The target is a CS domain-containing protein from Alveolata, possibly one domain of it: MMGGKGGGMGGKGGGGGEDKDEVEKAAADGKYHWQQKGEEIQVRFPSETALTKKDVSVKFKRASLQVTVQGVIMLDGALKGTVEVDECTWCLAPGGTELQVMLTKQSEGDWASLMQ

The starting design is a 68-residue minibinder: SEPEALFILLEAIDEMLRMQGIRATLLRFVREKKHVYRAYWRADDGPNFVFEVNTKTRSFALEREYEN

Here is the predicted structure of the unmutated complex.
Amino acid sequence: MMGGKGGGMGGKGGGGGEDKDEVEKAAADGKYHWQQKGEEIQVRFPSETALTKKDVSVKFKRASLQVTVQGVIMLDGALKGTVEVDECTWCLAPGGTELQVMLTKQSEGDWASLMQ
Amino acid sequence: SEPEALFILLEAIDEMLRMQGIRATLLRFVREKKHVYRAYWRADDGPNFVFEVNTKTRSFALEREYEN
Repeated sequence: MMGGKGGGMGGKGGGGGEDKDEVEKAAADGKYHWQQKGEEIQVRFPSETALTKKDVSVKFKRASLQVTVQGVIMLDGALKGTVEVDECTWCLAPGGTELQVMLTKQSEGDWASLMQ
Repeated sequence: SEPEALFILLEAIDEMLRMQGIRATLLRFVREKKHVYRAYWRADDGPNFVFEVNTKTRSFALEREYEN
């Protein structure tokens, strides 16, 4: 049960400070933060209220994204590039403290912005 | 589903730390590739933790500790 499938607490890190390989950017409107590394994009929506799955609607399309939280459209429009829709997903953090949306880019090239 | 598997595993790490008396808060988690995530906890006292989480095998392992 305790770490039932997990490895031991004796894991070995090379050193400190390496946990942040990518730079997170804030949206101009302040509604989200996002970061990218390789093919992966992560979009983060902090919440001051505890979110549940019923509070969230995320619609993935090849070149667009719509995110609705508690009936409010947080993001809706064209992405800067294209994604692999069937690999995109989202998850709530424990305690419902934030929504994370994870996109897989079709190509590794960096996007200058999340949205057009 | 993938979101449910990830959520359960993150909660399991959170609970494991609490049961060991470690006060730590999940800072963030990121997907490294399909089914594989890296999740970061900041401890109140002592080292911070990075866990590798795998939703396909439904397991996690301590990847490293770091100071900051």

The site centres on a target strand running from T89 to A93 and the loop that follows at P94. Neighbouring target strands supply E40, Q42, Q100 and M102, while K53 and E87 add charge nearby. The binder meets this surface with its first helix and its sheet.

All structures here are generated by a model, and every effect on binding is predicted from them rather than measured. Each round makes one mutation in the incumbent, the best design so far.

## Round 1: P47R

Binder P47, in strand 3, has no steady contact with the target. Does P47R make this a better binder?

Prediction: Yes, a far better one, and it becomes the incumbent.

R47 makes no steady contact either, but the binder adopts a different pose. Contacts at this position do not explain the gain. Proline fits poorly in most strands, so removing it may help the sheet form.

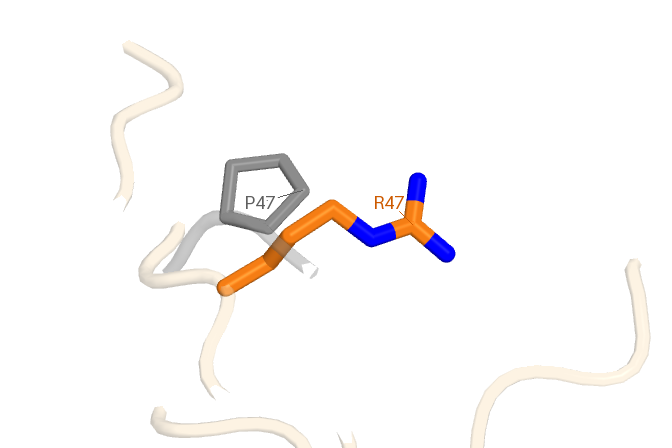
P47R, old binder laid onto the new pose, with the old side chain gray and the new orange; target residues, blue in close-ups, are too distant to draw. In every panel, a dashed line is a polar contact in that particular model; the text follows the consensus of the predictions, so the two can differ.

## Round 2: L26I

Binder L26, in strand 1, rests against target A93 and P94. Is the effect of L26I on affinity enhancing, neutral or detrimental?

Prediction: Detrimental. L26 stays.

I26 keeps only P94, and the pose shifts. Binder F29 gains contacts with target L92, A93 and Q100, but the binder's helix loses those with W90, K53 and G95. Branching closer to the backbone may change how the whole binder seats itself.

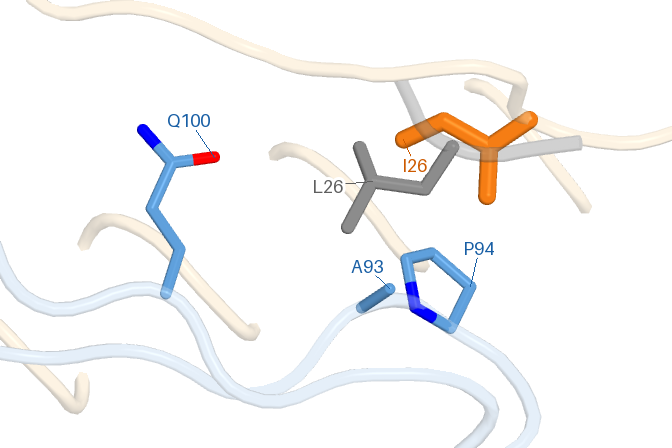
L26I beside target A93, P94 and Q100.

## Round 3: N68Q

N68 ends the binder chain and makes no lasting target contact. Would you expect N68Q to destabilise the complex?

Prediction: No, stability likely stays about the same. The incumbent stands.

In a shifted pose, Q68 just grazes target K20. A slightly longer amide on a loose end probably has little to offer.

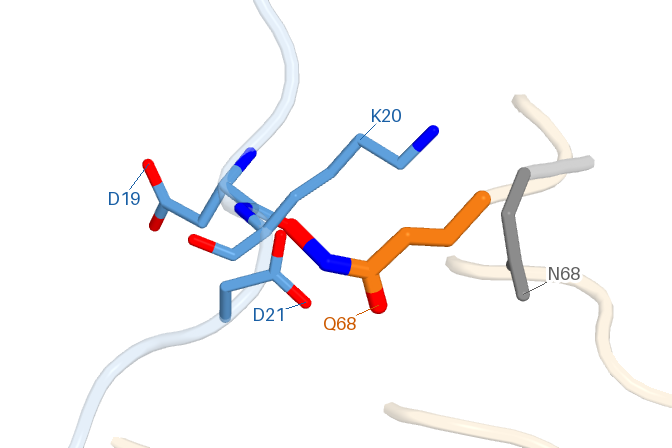
N68Q with target D19, K20 and D21, the old binder laid onto the new pose.

## Round 4: R28T

Binder R28, in strand 1, lies close to another positive charge, target K37. Is binding gained or reduced with R28T?

Prediction: Reduced, and by a lot. R28 stays.

The binder takes a different pose, with T28 only brushing target L92, A93, G95 and G96. Removing a repulsion sounds helpful, and the contacts do not explain the loss. The long arginine may support the incumbent's pose indirectly.

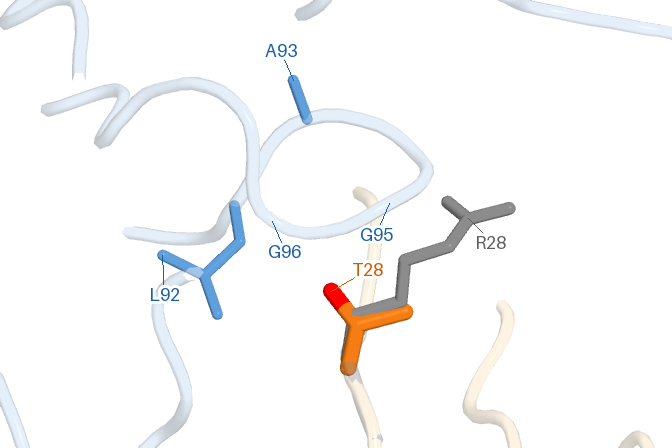
R28T with target L92, A93, G95 and G96, the old binder laid onto the new pose.

## Round 5: P3E

Binder P3, near the start of helix 1, sits against target W90. Would you judge that P3E gives a better or a worse binder?

Prediction: A far worse binder. P3 stays.

E3 still touches W90 and forms a salt bridge with target K53, but in a different pose. Proline rings pack well against aromatic rings, and an exposed charge pair may be poor compensation for that fit.

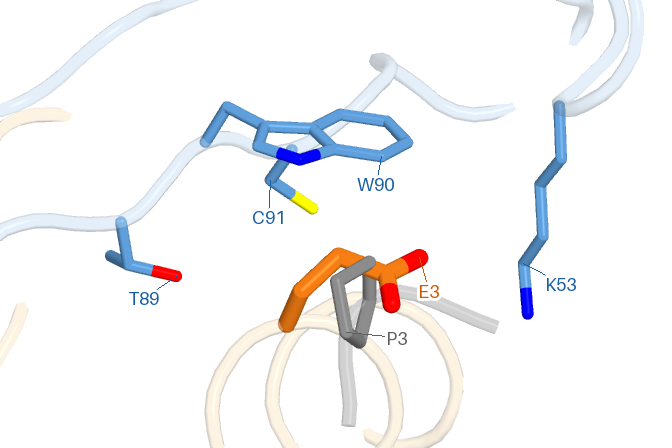
P3E beside target K53, T89, W90 and C91.

## Round 6: W41Y

Binder W41, in strand 2, leans on target P94. Does W41Y improve the binder?

Prediction: No, it makes it much worse. W41 stays.

Y41 has no steady target contact, and the pose changes. The larger tryptophan ring is probably needed to reach the proline, and may also brace the binder's own core.

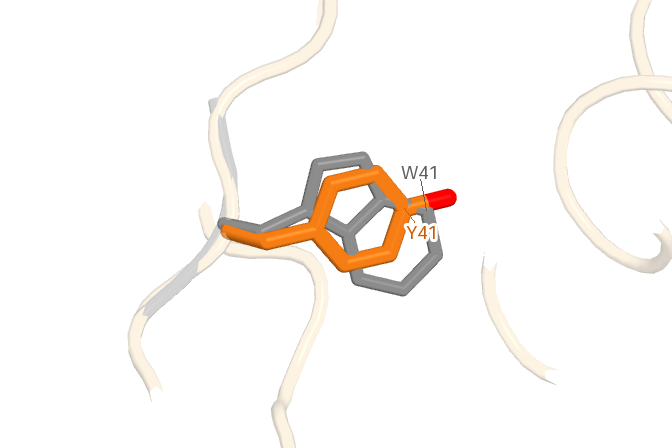
W41Y, the old binder laid onto the new pose, with no target residue near enough to draw.

## Round 7: Y40I

Binder Y40, also in strand 2, has no consistent target contact in the incumbent. How would you classify Y40I: enhancing, neutral or detrimental?

Prediction: Detrimental. The incumbent is unchanged.

The binder docks differently, with I40 against target D19. An aliphatic side chain offers a carboxylate no hydrogen bond, so this added contact may be worth little.

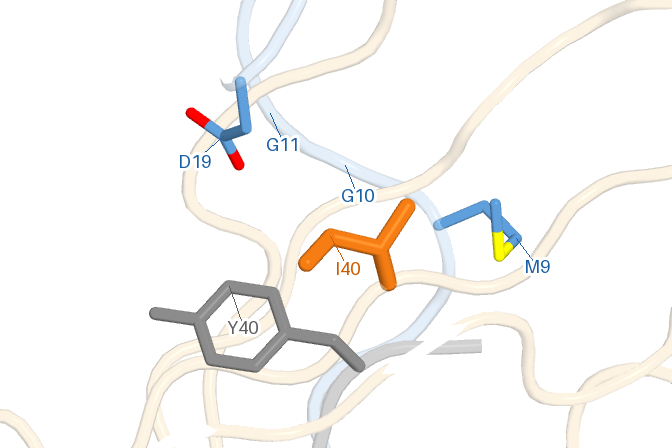
Y40I beside target M9, G10, G11 and D19.

## Round 8: F29W

Binder F29, in strand 1, nestles among target W90, C91, Q100 and M102. Would you expect F29W to destabilise the complex?

Prediction: Yes, the complex is likely destabilised, and severely. F29 stays.

W29 keeps C91 and Q100 but trades W90 and M102 for L92 and A93. As the pose shifts, binder R31 gains a hydrogen bond to the target's E87 backbone, while binder L27 loses its backbone bond to Q100 and binder W41 leaves P94. The bigger ring seems too bulky for the original seat.

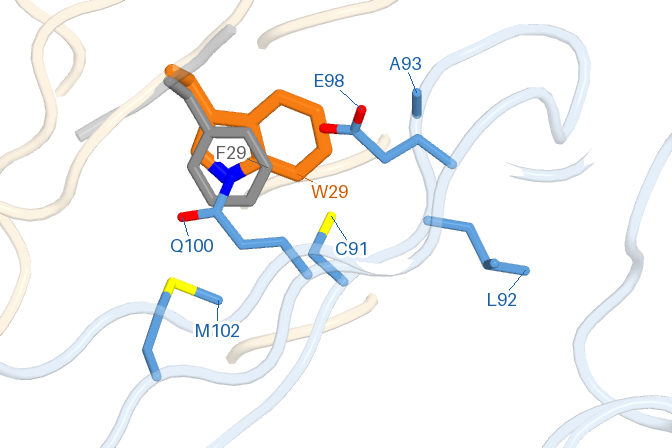
F29W with target C91, L92, A93, E98, Q100 and M102, the old binder laid onto the new pose.

## Round 9: V50L

Binder V50, in strand 3, does not engage the target steadily. Is binding gained or reduced with V50L?

Prediction: Neither; it is essentially unchanged. V50 stays.

L50 finds no steady partner either. The pose shifts and binder R28 moves away from target K37, without evident benefit. This position seems to tolerate a slightly larger hydrophobic residue.

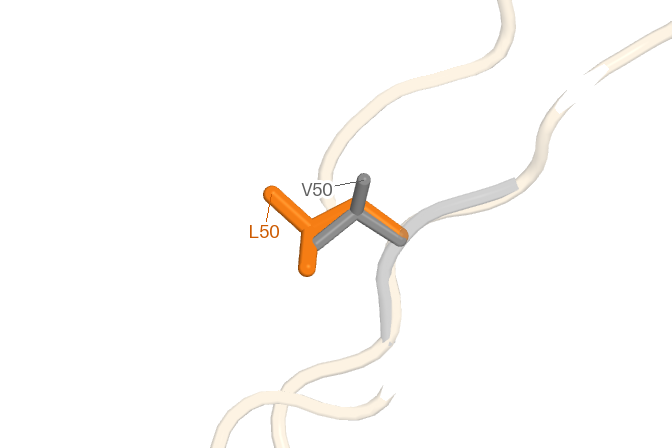
V50L, the old binder laid onto the new pose, with no target residue within drawing range.

## Round 10: L27Y

Binder L27, in strand 1, makes a backbone hydrogen bond to target Q100. What is your assessment of L27Y: a better binder or a worse one?

Prediction: A much worse one. L27 stays.

Y27 holds no steady contact in the shifted pose, and binder W41 loses target P94. Even when a residue binds through its backbone, its side chain may determine where that backbone lies.

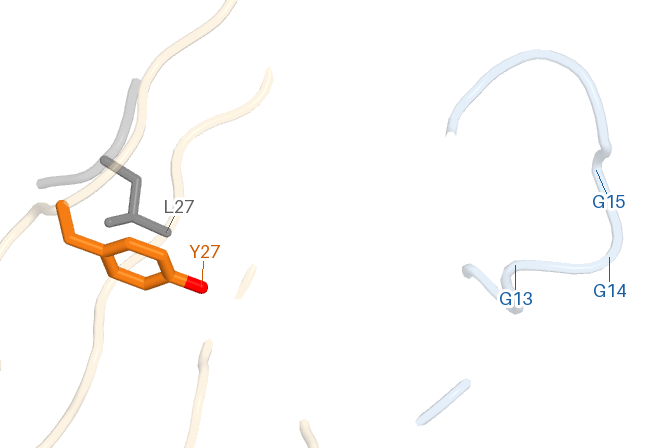
L27Y beside target G13, G14 and G15.

## Round 11: P3S

Return to binder P3 and its contact with target W90. Does P3S make this a better binder?

Prediction: No, a worse one. Proline stays.

S3 hydrogen-bonds to the W90 backbone in a different pose. Both serine and glutamate add a polar interaction here and still fall behind, suggesting that proline's rigid, nonpolar ring is what counts.

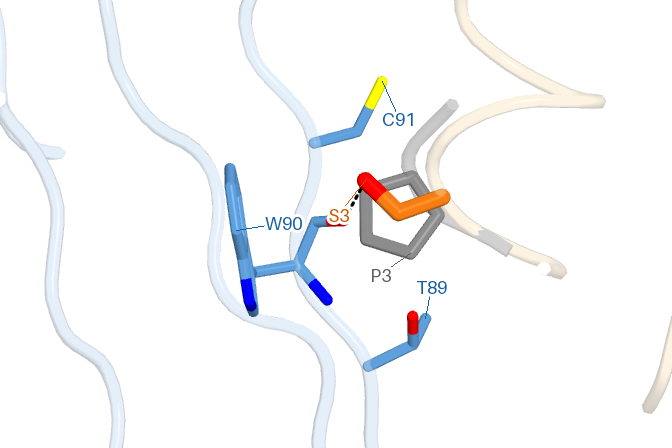
P3S with target T89, W90 and C91, the old binder laid onto the new pose.

## Round 12: F29Q

The ring of binder F29 touches target W90, C91, Q100 and M102. Is F29Q enhancing, neutral or detrimental to affinity?

Prediction: Strongly detrimental. The incumbent stands.

The variant cannot be placed reliably, so there are no new contacts to interpret. A flexible amide probably cannot replace the ring's nonpolar packing. Together with F29W, this suggests that both size and chemistry matter here.

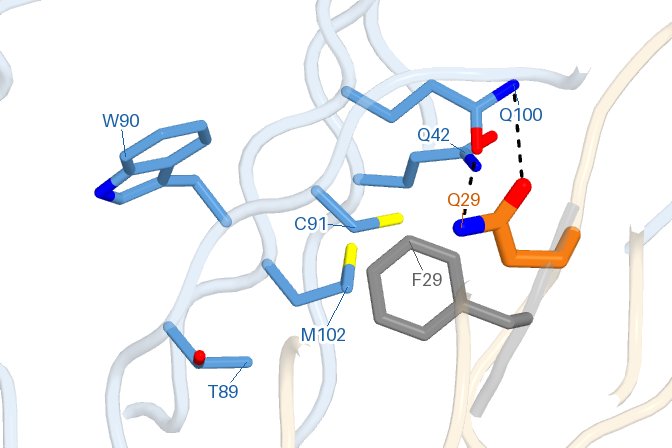
F29Q beside target Q42, T89, W90, C91, Q100 and M102.

## Round 13: R31Y

Binder R31, in strand 1, lies against target E87 and forms a salt bridge with it. Would you expect R31Y to destabilise the complex?

Prediction: Yes, likely by a large margin. R31 stays.

No trustworthy docking arrangement emerges. Tyrosine has no positive charge to offer the glutamate, so the binder plausibly loses an anchor.

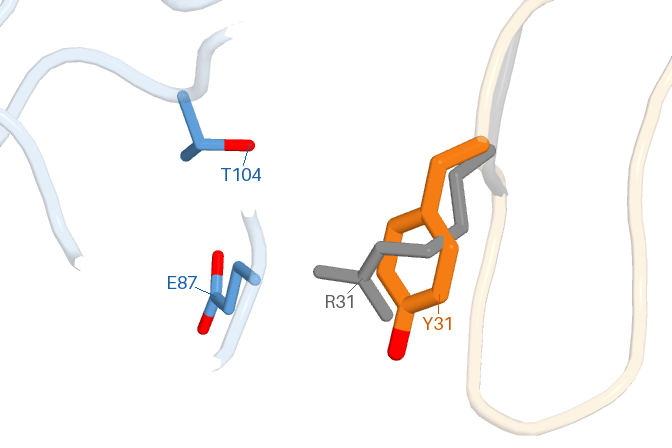
R31Y with target E87 and T104, the variant laid onto the earlier design's pose.

## Round 14: R42M

Binder R42, in strand 2, has no regular partner on the target. Is binding gained or reduced with R42M?

Prediction: Greatly reduced. R42 stays.

M42 also lacks a partner, and the pose is different. Direct contacts do not account for this, though the positive charge might help orient the binder toward acidic parts of the target.

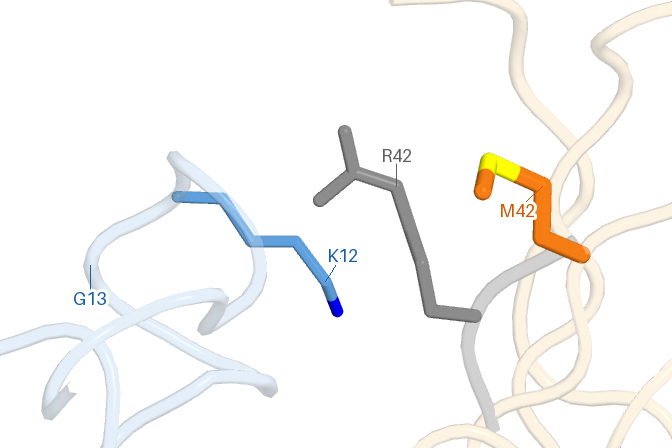
R42M beside target K12 and G13.

## Round 15: N54D

Binder N54, in strand 3, makes no persistent target contact. Would you say N54D gives a better or a worse binder?

Prediction: Neither; it stays comparable. N54 is retained.

D54 likewise has no steady contact. The pose shifts and binder L27 loses its backbone hydrogen bond to target Q100. Losing that bond alone is therefore unlikely to explain the large setbacks of F29W and L27Y.

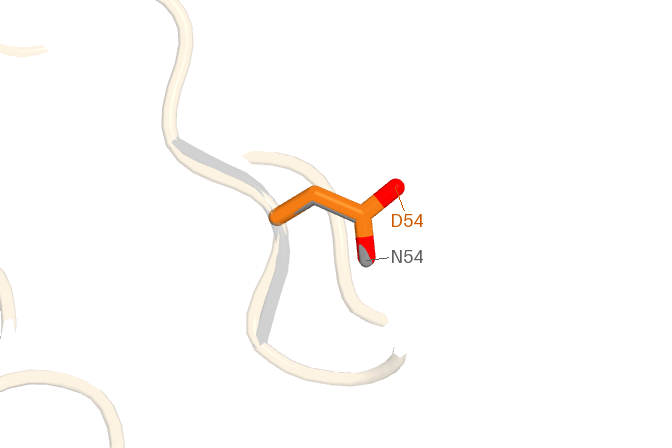
N54D, the old binder laid onto the new pose, with no target residue close enough to show.

## Round 16: V30R

Binder V30, in strand 1, only skims target E40 and M102. Does V30R make this a better binder?

Prediction: Yes, it does. V30R joins P47R in the incumbent.

R30 lies against E40 and forms a salt bridge with it. The pose shifts, bringing binder L10, R31 and Y37 against target C91, M102 and T89 respectively, and parting binder R28 from target K37. Arginine probably supplies the reach and charge that valine lacks.

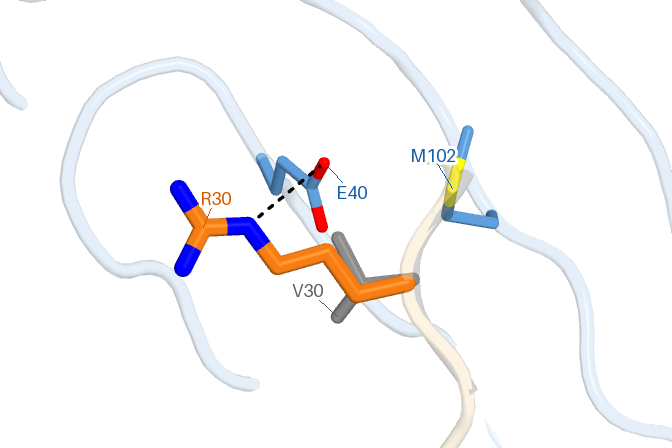
V30R with target E40 and M102, the old binder laid onto the new pose.

## Round 17: Y37F

Binder Y37, in strand 2, now rests on target T89. How would you classify the effect of Y37F on affinity: enhancing, neutral or detrimental?

Prediction: Strongly enhancing. The mutation is carried forward.

F37 keeps the T89 contact. In the shifted pose, binder E2 also touches T89 and hydrogen-bonds to it, while binder R31 exchanges its salt bridge with target E87 for a hydrogen bond to that residue's backbone. Removing the hydroxyl may spare the cost of burying a polar group and let the binder settle around T89.

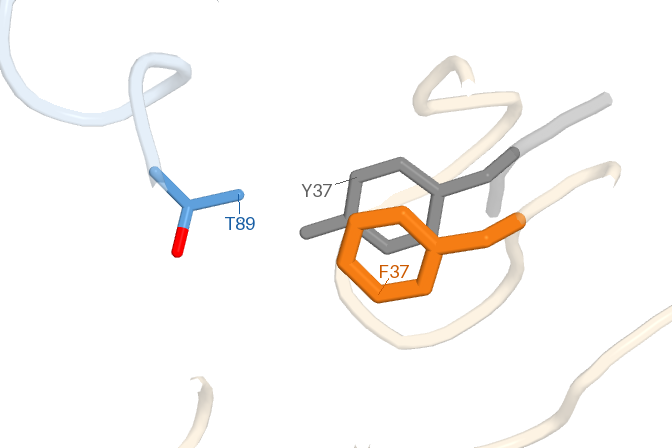
Y37F beside target T89.

## What this target wants

The best design of the series carries P47R, V30R and Y37F, and is predicted to bind far better than the start, with a confidently modelled interface: SEPEALFILLEAIDEMLRMQGIRATLLRFRREKKHVFRAYWRADDGRNFVFEVNTKTRSFALEREYEN

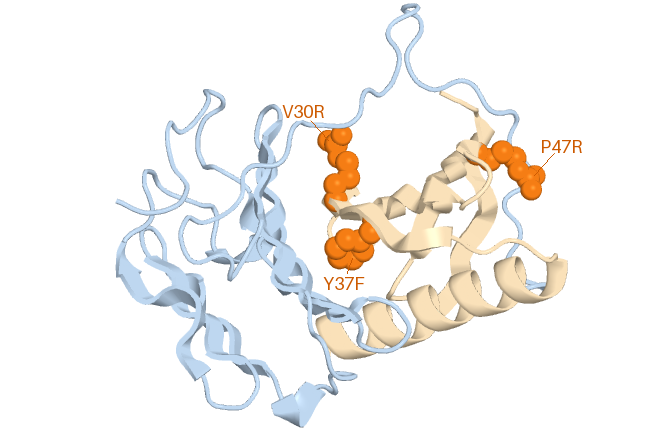
The whole final complex, target pale blue and binder pale orange, with side chains that differ from the start as orange spheres.

The predictions favor close nonpolar packing along the target's T89 to P94 stretch. Binder F29 is central, touching target T89, W90, C91, Q100 and M102. Around it, the preferred binder residues are phenylalanine at 37 against T89, proline at 3 against W90, leucine at 26 against A93 and P94, and tryptophan at 41 against P94. Binder L6, F7 and L10 extend this surface, though no round tests them.

They also favor arginines facing the target's acidic residues: binder R30 with E40, R31 with E87, and R42, which pairs with D21 in the final model. Leucine is preferred over tyrosine at binder position 27, whose backbone ends up bonded to target Q42. Arginine is favored at binder positions 28 and 47 for reasons the contacts leave open.

The predictions argue against a larger or polar residue at 29, a polar one at 3, isoleucine at 26 or 40, a smaller ring at 41, and the uncharged replacements tried at 28, 31 and 42. A new contact seems to help only when the rest of the binder stays well seated.